Scientist: The target is a transcription regulator AsnC/Lrp ligand binding domain-containing protein from Nitrososphaerota: MQVAYALLTVEPGHEEETLAELKRIENVKETYRVYGVYDIVVRIEAENHEKLRAIISKIRHIQRIRSTTTLIVWE

The starting nanobody, numbered sequentially along its chain, is: DVQLVESGGGLVQAGGSLGLSCAASGTSISRGFVGWYRQAPGKQREMVATSLAPGVTIYADSAKGRFTISRDNAKNTVYLQMNSLKPEDTAVYYCNYQLLRPGGPAKPYWGQGTQVTVSS

Backbone model:
Amino acid sequence: MQVAYALLTVEPGHEEETLAELKRIENVKETYRVYGVYDIVVRIEAENHEKLRAIISKIRHIQRIRSTTTLIVWE
Amino acid sequence: DVQLVESGGGLVQAGGSLGLSCAASGTSISRGFVGWYRQAPGKQREMVATSLAPGVTIYADSAKGRFTISRDNAKNTVYLQMNSLKPEDTAVYYCNYQLLRPGGPAKPYWGQGTQVTVSS
């Protein structure tokens, strides 16, 4: 089991629609709008590194996301 | 009511170290993200370090390698160890707690701040 947090910045005014798209991704377990440098934080749980990379790729293809930073949690 | 009380600020020479702490009451910090922000005169408040969960942390580039955030959920306290301090680290340091709310914006709480002054 691999856990990661994706830290996202989103085009202003598009945070809610981006949250909705993120929630439709199966391995995305938690989504939060946050204060600070990032707009959205996502917790991802995947079976392995290959699956994790695929989920991050799906997130990166969401239209209104301006940047993605990934923090992998080592178990 | 949620309260955050910072301590540990002060005057330190460049190259020195300083430890900050923030005691929370009225909430459990395990329910959210906790961190440290700072604001220098004439500048916007900026993130220094954030703890998303035990062992899961974010640092501003200016803090990487020099600062360490930690949290103690049992003591409801968050810490910032600052090493190799520089004059540009001079600022008021604020404890921040972001109460996580599903689907909605996190609700931020702020402490009053503690002054850190780094002399050359």
């Amino acid at each position: 089991m691999q856990v990661a947090y994706a830290l996202l910045t989103v085009e202003p005014g598009h945070e809610e629609e981006t949250l909705a798209e993120l929630k439709r991704i199966e391995n995305v377990k938690e989504t939060y709008r946050v204060y600070g440098v990032y707009d959205i934080v996502v917790r991802i749980e995947a079976e392995n590194h290959e699956k994790l990379r695929a989920i991050i790729s799906k997130i990166r293809h969401i239209q209104r996301i301006r940047s993605t930073t990934t923090l992998i949690v080592w178990e | 009511d949620v309260q955050l009380v910072e301590s540990g600020g002060g005057l330190v020479q460049a190259g020195g170290s300083l430890g900050l702490s923030c005691a929370a009451s009225g909430t459990s910090i395990s329910r959210g993200f906790v961190g440290w922000y700072r604001q220098a005169p004439g500048k916007q408040r900026e993130m220094v370090a954030t703890s998303l969960a035990p062992g899961v942390t974010i640092y501003a580039d200016s803090a990487k390698g020099r600062f360490t955030i930690s949290r103690d959920n049992a003591k409801n306290t968050v810490y910032l160890q600052m090493n190799s301090l520089k004059p540009e680290d001079t600022a008021v340091y604020y404890c921040n707690y972001q109460l996580l709310r599903p689907g909605g914006p996190a609700k931020p709480y702020w402490g009053q701040g503690t002054q850190v002054t780094v002399s050359s």

All structures and binding effects here are model predictions, so experiments might show something different.

What does Pro54→Thr + Ile58→Val do in the binder's CDR2?

Colleague: Predicted affinity falls. Pro54 has no steady contact to begin with, while Ile58 rests against the target's Leu7, Tyr38 and Leu71. The variant cannot be placed reliably, so neither substitution can be singled out.

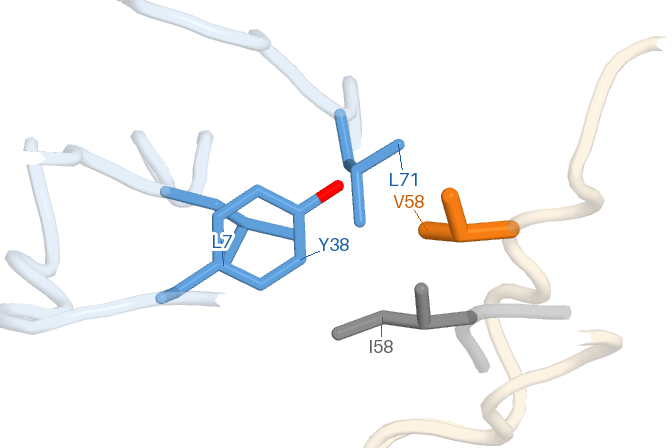
Ile58→Val near target Leu7, Tyr38 and Leu71, with the old side chain gray, the new one orange and target residues blue. Throughout, dashed lines are the polar contacts of just the one model drawn; the discussion ignores those that don't recur across predictions.

Scientist: And Leu100→Arg + Gly103→Lys, in CDR3?

Colleague: Predicted binding is weaker, and the binding mode becomes uncertain. Leu100 originally lies against target Tyr32, and Gly103 grazes target Glu16 and Lys23. Swapping a hydrophobic partner of that ring for a charged one may be costly.

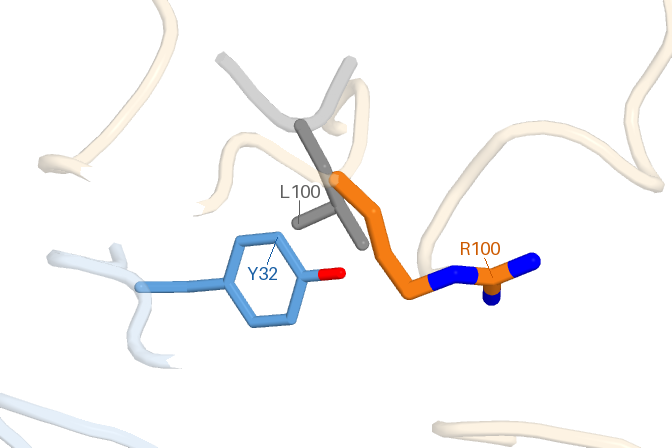
Leu100→Arg, overlaid on the earlier design's pose, beside target Tyr32.

Scientist: What about Leu52→Phe + Val56→Thr in CDR2?

Colleague: Predicted affinity is about the same. Leu52 contacts target Tyr5, and phenylalanine extends that to Leu7, Val41 and Leu71. Thr56 keeps Tyr5 but trades Val73 for Leu71. The broader coverage brings no net benefit, so we keep the starting design.

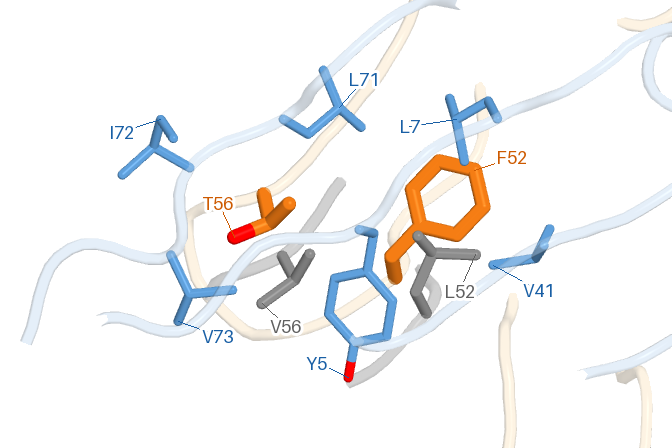
Leu52→Phe + Val56→Thr among target Tyr5, Leu7, Val41, Leu71 and Val73.

Scientist: How does Ala53→Phe + Gln98→Trp fare?

Colleague: It is expected to reduce affinity, and no dependable pose emerges. Ala53 in CDR2 only brushes target Tyr5, but Gln98 in CDR3 sits against target Tyr35 and hydrogen-bonds to its backbone. Tryptophan may be unable to reproduce that bond, though either bulky ring could be responsible.

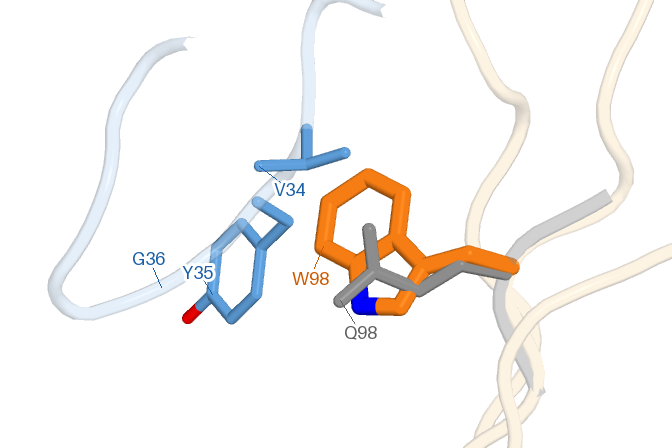
Gln98→Trp, overlaid on the earlier design's pose, near target Val34, Tyr35 and Gly36.

Scientist: And Thr57→Asp + Leu100→Gln?

Colleague: Predicted affinity falls, with the placement again unresolved. Thr57 in CDR2 only skims target Leu71, whereas Leu100 has firm contact with target Tyr32. A polar side chain may suit that ring less well, but the aspartate could also contribute.

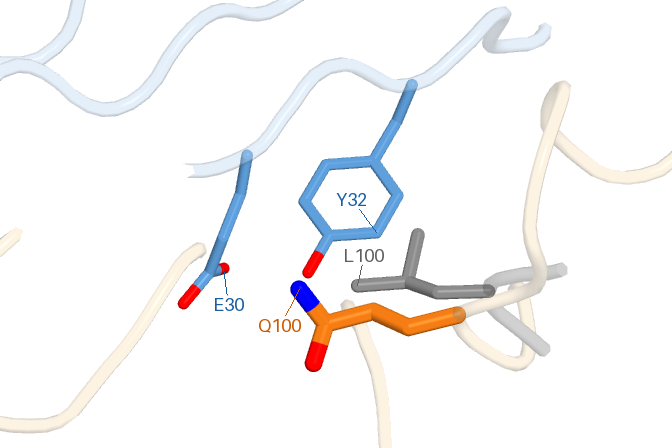
Leu100→Gln, overlaid on the earlier design's pose, near target Glu30 and Tyr32.

Scientist: What happens with Phe33→Ile in CDR1?

Colleague: Predicted binding is essentially unchanged. The phenylalanine presses against target Val34 and Val41, which isoleucine hardly reaches. Meanwhile binder Leu52 picks up target Leu7 and binder Val56 picks up target Leu71, perhaps compensating. Phe33 stays.

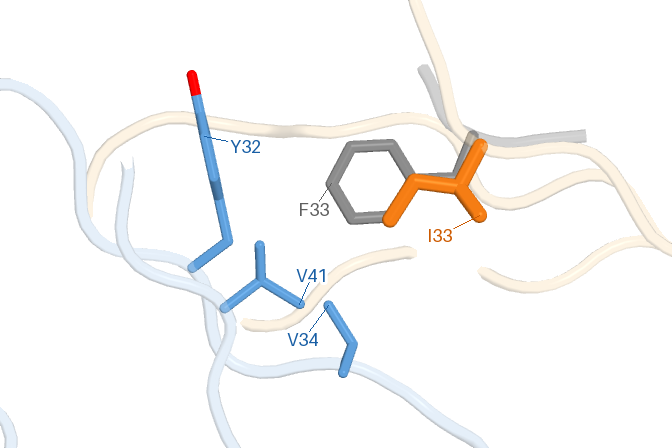
Phe33→Ile beside target Tyr32, Val34 and Val41.

Scientist: And Ile58→Lys?

Colleague: Predicted affinity holds roughly level. Lysine retains target Leu7, plausibly through its hydrocarbon stem, but loses Tyr38 and Leu71. Binder Leu52 and Val56 again gain target Leu7 and Leu71, respectively, so neighbours may cover the gap. The substitution is not kept.

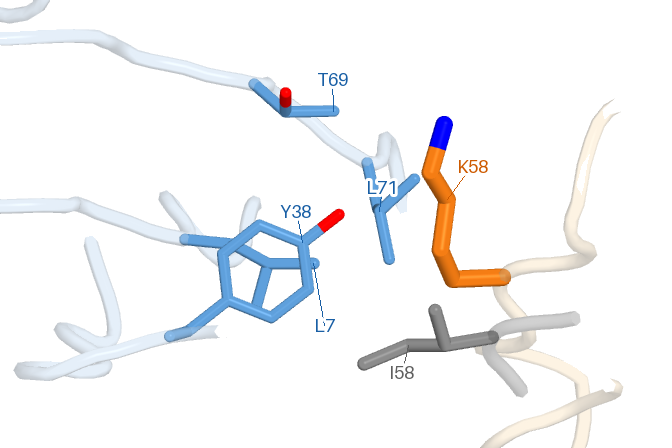
Ile58→Lys near target Leu7, Tyr38, Thr69 and Leu71.

Scientist: What does Gly103→Phe do?

Colleague: It is expected to leave affinity much as it was. Glycine's contact with target Glu16 and Lys23 is marginal, and the ring finds no lasting partner, so it seems to have little to offer here. We still have the starting design.

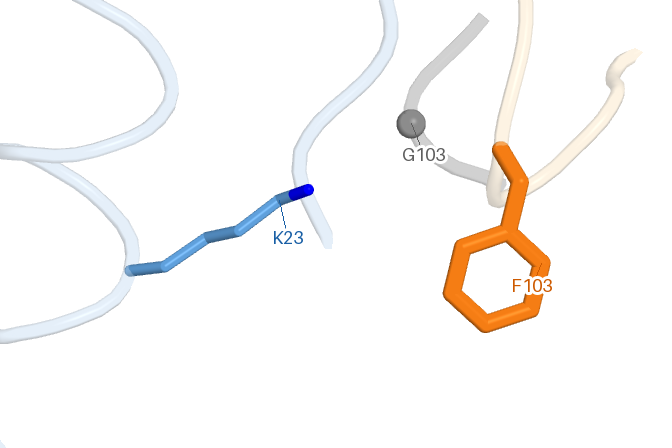
Gly103→Phe near target Lys23.

Scientist: How about Thr57→Leu + Ala106→Gly?

Colleague: Predicted binding is weaker, without a trustworthy pose. Thr57 is peripheral, but Ala106 in CDR3 forms a backbone-to-backbone hydrogen bond with target Arg33. Glycine can make that bond too, although its flexibility might loosen the loop. The leucine's share is unknown.

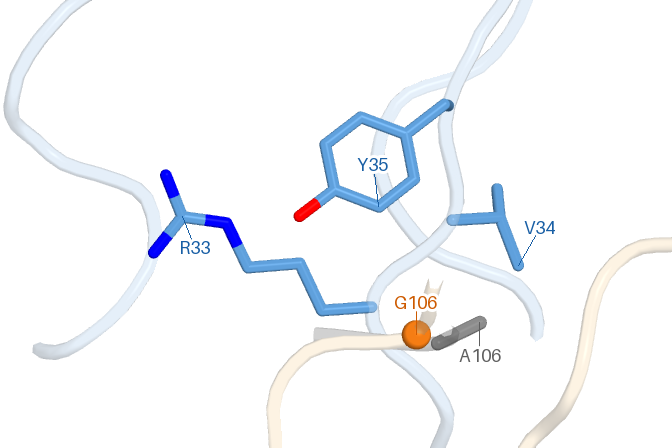
Ala106→Gly beside target Arg33, Val34 and Tyr35.

Scientist: And Ala53→Glu?

Colleague: Predicted affinity rises. Where alanine only brushes target Tyr5, glutamate lies against it, hydrogen-bonds to it and forms a salt bridge with target Arg43. Its length and negative charge appear well matched to a tyrosine hydroxyl and a nearby arginine. This variant becomes the current lead.

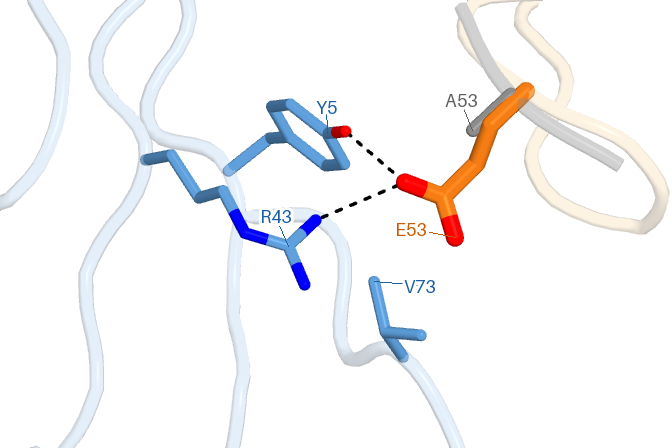
Ala53→Glu with target Tyr5, Arg43 and Val73.

Scientist: On that background, what does Ile58→Val + Gly103→Arg do?

Colleague: It is expected to enhance affinity, and both substitutions carry forward. Valine keeps target Leu7 and Tyr38 and gives up Leu71, which binder Leu52 and Val56 now contact. Position 103 has no steady partner before or after. CDR2 may fit better, but neither substitution is isolated, and Val58 also appeared in the earlier pair with Thr54, where predicted affinity fell.

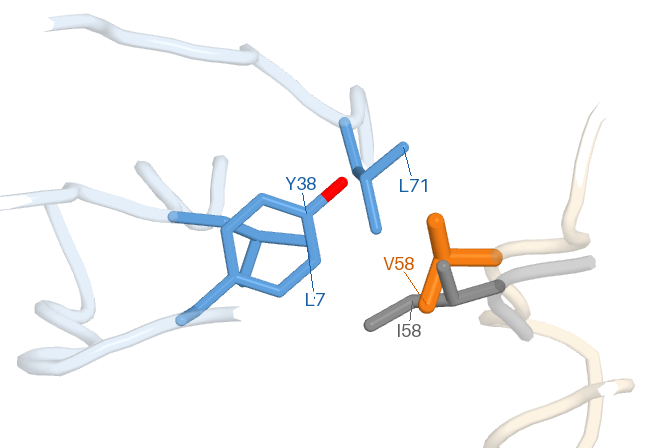
Ile58→Val beside target Leu7, Tyr38 and Leu71.

Scientist: What about Thr57→Ser?

Colleague: Predicted binding is stronger, so serine joins the current lead. It lacks threonine's methyl group, yet both make only glancing contact with target Leu71. The contacts don't explain the gain.

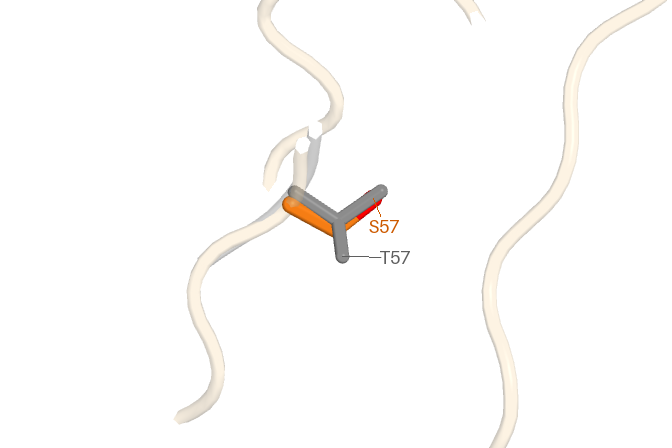
Thr57→Ser, with no target residue close enough to be drawn.

Scientist: And Gln98→Pro + Ala106→Gln?

Colleague: Predicted affinity falls sharply, and the complex has no reliable arrangement. In the current lead, these positions hydrogen-bond to the backbones of target Tyr35 and Arg33, respectively. Proline lacks glutamine's side-chain amide and constrains the chain, while a larger residue at 106 might disturb the backbone pairing. Either or both could matter.

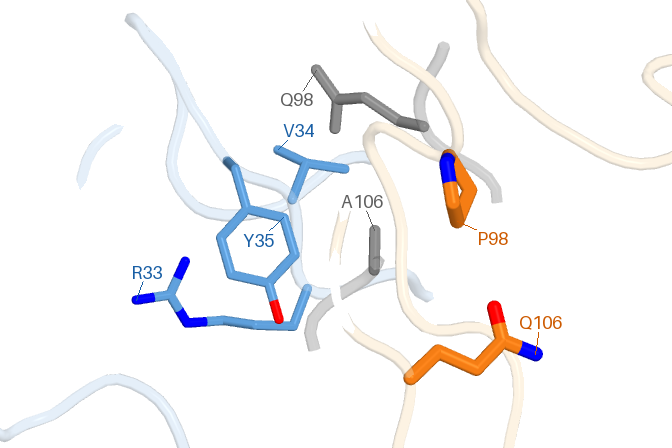
Gln98→Pro + Ala106→Gln near target Arg33, Val34 and Tyr35.

Scientist: What does Ala106→Asn do alone?

Colleague: Predicted binding is much weaker. Asparagine still hydrogen-bonds to the backbone of target Arg33, but the backbone-to-backbone pairing is gone. The replacement bond seems a poor substitute, perhaps because alanine lets the two main chains sit in the proper register.

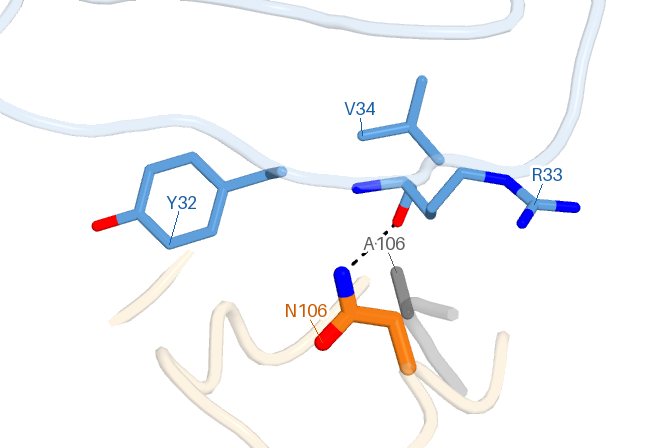
Ala106→Asn beside target Tyr32, Arg33 and Val34.

Scientist: How does Gly104→Pro fare in CDR3?

Colleague: It is expected to reduce affinity greatly. Glycine grazes target Arg33 and proline has no steady contact, but the effects spread. Binder Ala106 loses its backbone bond to target Arg33, binder Phe33 loses target Val34, and framework Trp110 loses target Tyr35.

Binder Pro105 gains target Tyr35, and binder Arg103 forms a salt bridge with target Glu16 while coming near the like-charged Lys23. Proline's restricted backbone probably reshapes the loop, at a cost these new contacts don't repay.

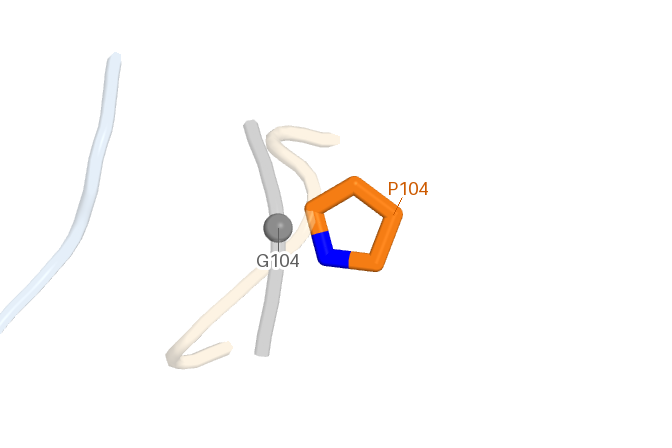
Gly104→Pro, with no target residue near enough to be shown.

Scientist: And Leu100→Pro?

Colleague: Predicted affinity falls. Proline still contacts target Tyr32, framework Tyr37 gains target Gly36, and binder Ala106 now rests against target Val34 and Tyr35. However, Ala106 loses its backbone bond to target Arg33. Keeping a nonpolar contact at 100 is apparently not enough if the interface shifts around it.

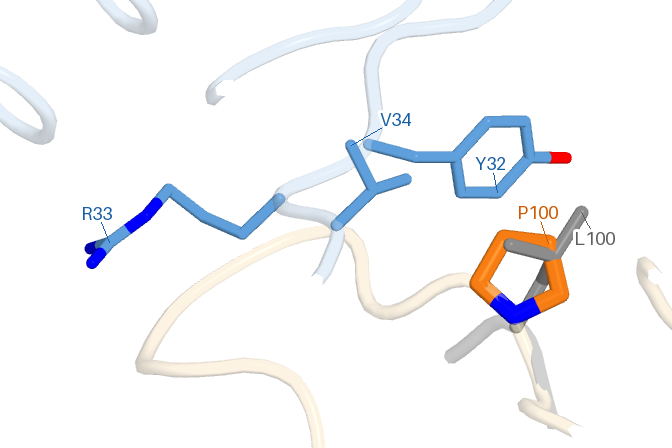
Leu100→Pro near target Tyr32, Arg33 and Val34.

Scientist: What about Gly104→Phe + Pro108→Val, both in CDR3?

Colleague: Predicted binding is stronger, making this the current lead. Phe104 has no lasting target contact, and Val108 lies against target Tyr35 just as proline did. The contacts offer no clear explanation, and neither substitution can take the credit alone. Position 104 does accept a large residue here, suggesting that proline's problem there is backbone geometry.

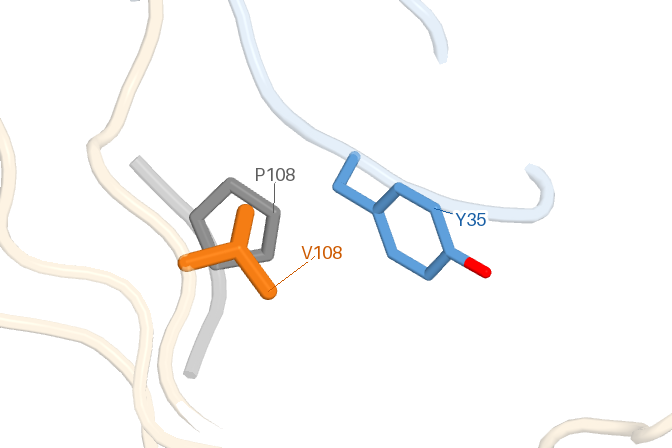
Pro108→Val beside target Tyr35.

Scientist: With those in place, what does Leu100→Pro do?

Colleague: Predicted affinity falls steeply. Contact with target Tyr32 again survives, but this time binder Glu53, over in CDR2, loses its salt bridge with target Arg43. In both backgrounds proline costs a polar interaction elsewhere, which suggests that it changes how the nanobody sits.

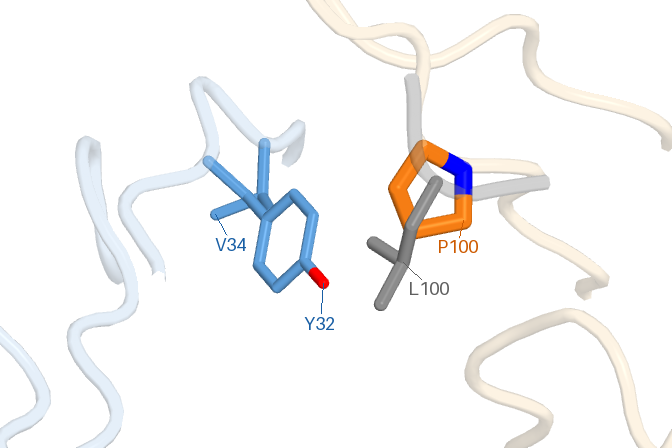
Leu100→Pro near target Tyr32 and Val34.

Scientist: And Pro105→Val in CDR3?

Colleague: It is expected to reduce affinity, so Pro105 stays. Both side chains lie against target Arg33, leaving the loss unexplained by contacts. Proline's rigidity may help position the adjacent Ala106.

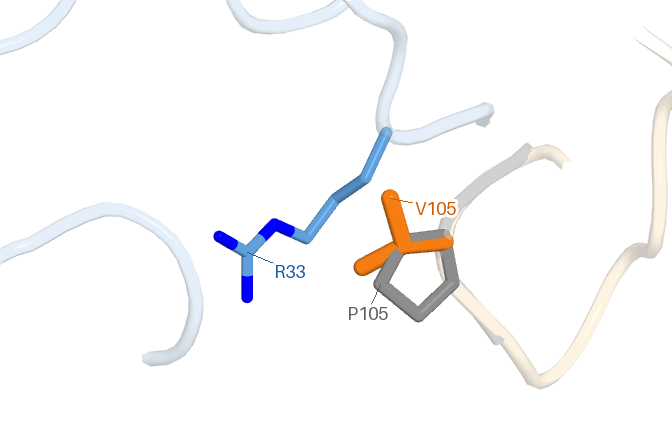
Pro105→Val beside target Arg33.

Scientist: Which design comes out best overall?

Colleague: The one carrying Ala53→Glu + Thr57→Ser + Ile58→Val + Gly103→Arg + Gly104→Phe + Pro108→Val. Its predicted binding is far stronger than the starting design's, and its interface is modelled with confidence.

Its sequence is: DVQLVESGGGLVQAGGSLGLSCAASGTSISRGFVGWYRQAPGKQREMVATSLEPGVSVYADSAKGRFTISRDNAKNTVYLQMNSLKPEDTAVYYCNYQLLRPRFPAKVYWGQGTQVTVSS

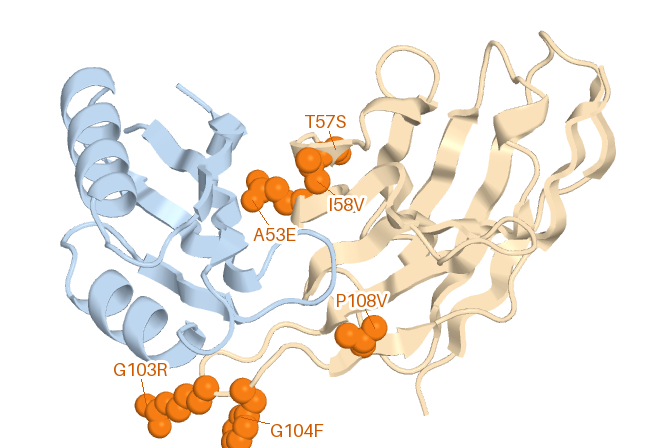
The whole final complex, with the target pale blue, the binder pale orange and the side chains that differ from the start as orange spheres.

Scientist: So what does this target want from a binder?

Colleague: The predictions favor nonpolar coverage of its strands, together with well-placed polar bonds. Binder Leu52, Val56 and Val58 collectively cover target Tyr5, Leu7, Tyr38, Leu71 and Val73, while binder Phe33 covers target Val34 and Val41. These positions tolerate some variation, and extra bulk brings no evident reward. At binder position 53, the preference is for glutamate, which reaches both target Tyr5 and Arg43.

The target's stretch from Tyr32 to Tyr35 appears more demanding. The predictions favor binder Leu100 against Tyr32, Pro105 against Arg33, and the small Ala106 pairing with Arg33's backbone. Target Tyr35 takes a backbone hydrogen bond from binder Gln98 and is flanked by binder Tyr37, Val108 and Trp110. Serine is favored at binder position 57, and Arg103 and Phe104 are retained, though contacts explain none of these.

The predictions argue against proline at binder positions 100 or 104, valine at 105 and asparagine at 106. Replacing Gln98, putting a polar residue at 100, or using glycine or glutamine at 106 also looks unfavorable, although that evidence comes only from paired substitutions. Above all, they favor keeping the backbone bond to target Arg33 and the salt bridge to target Arg43, even where a change would add contacts elsewhere.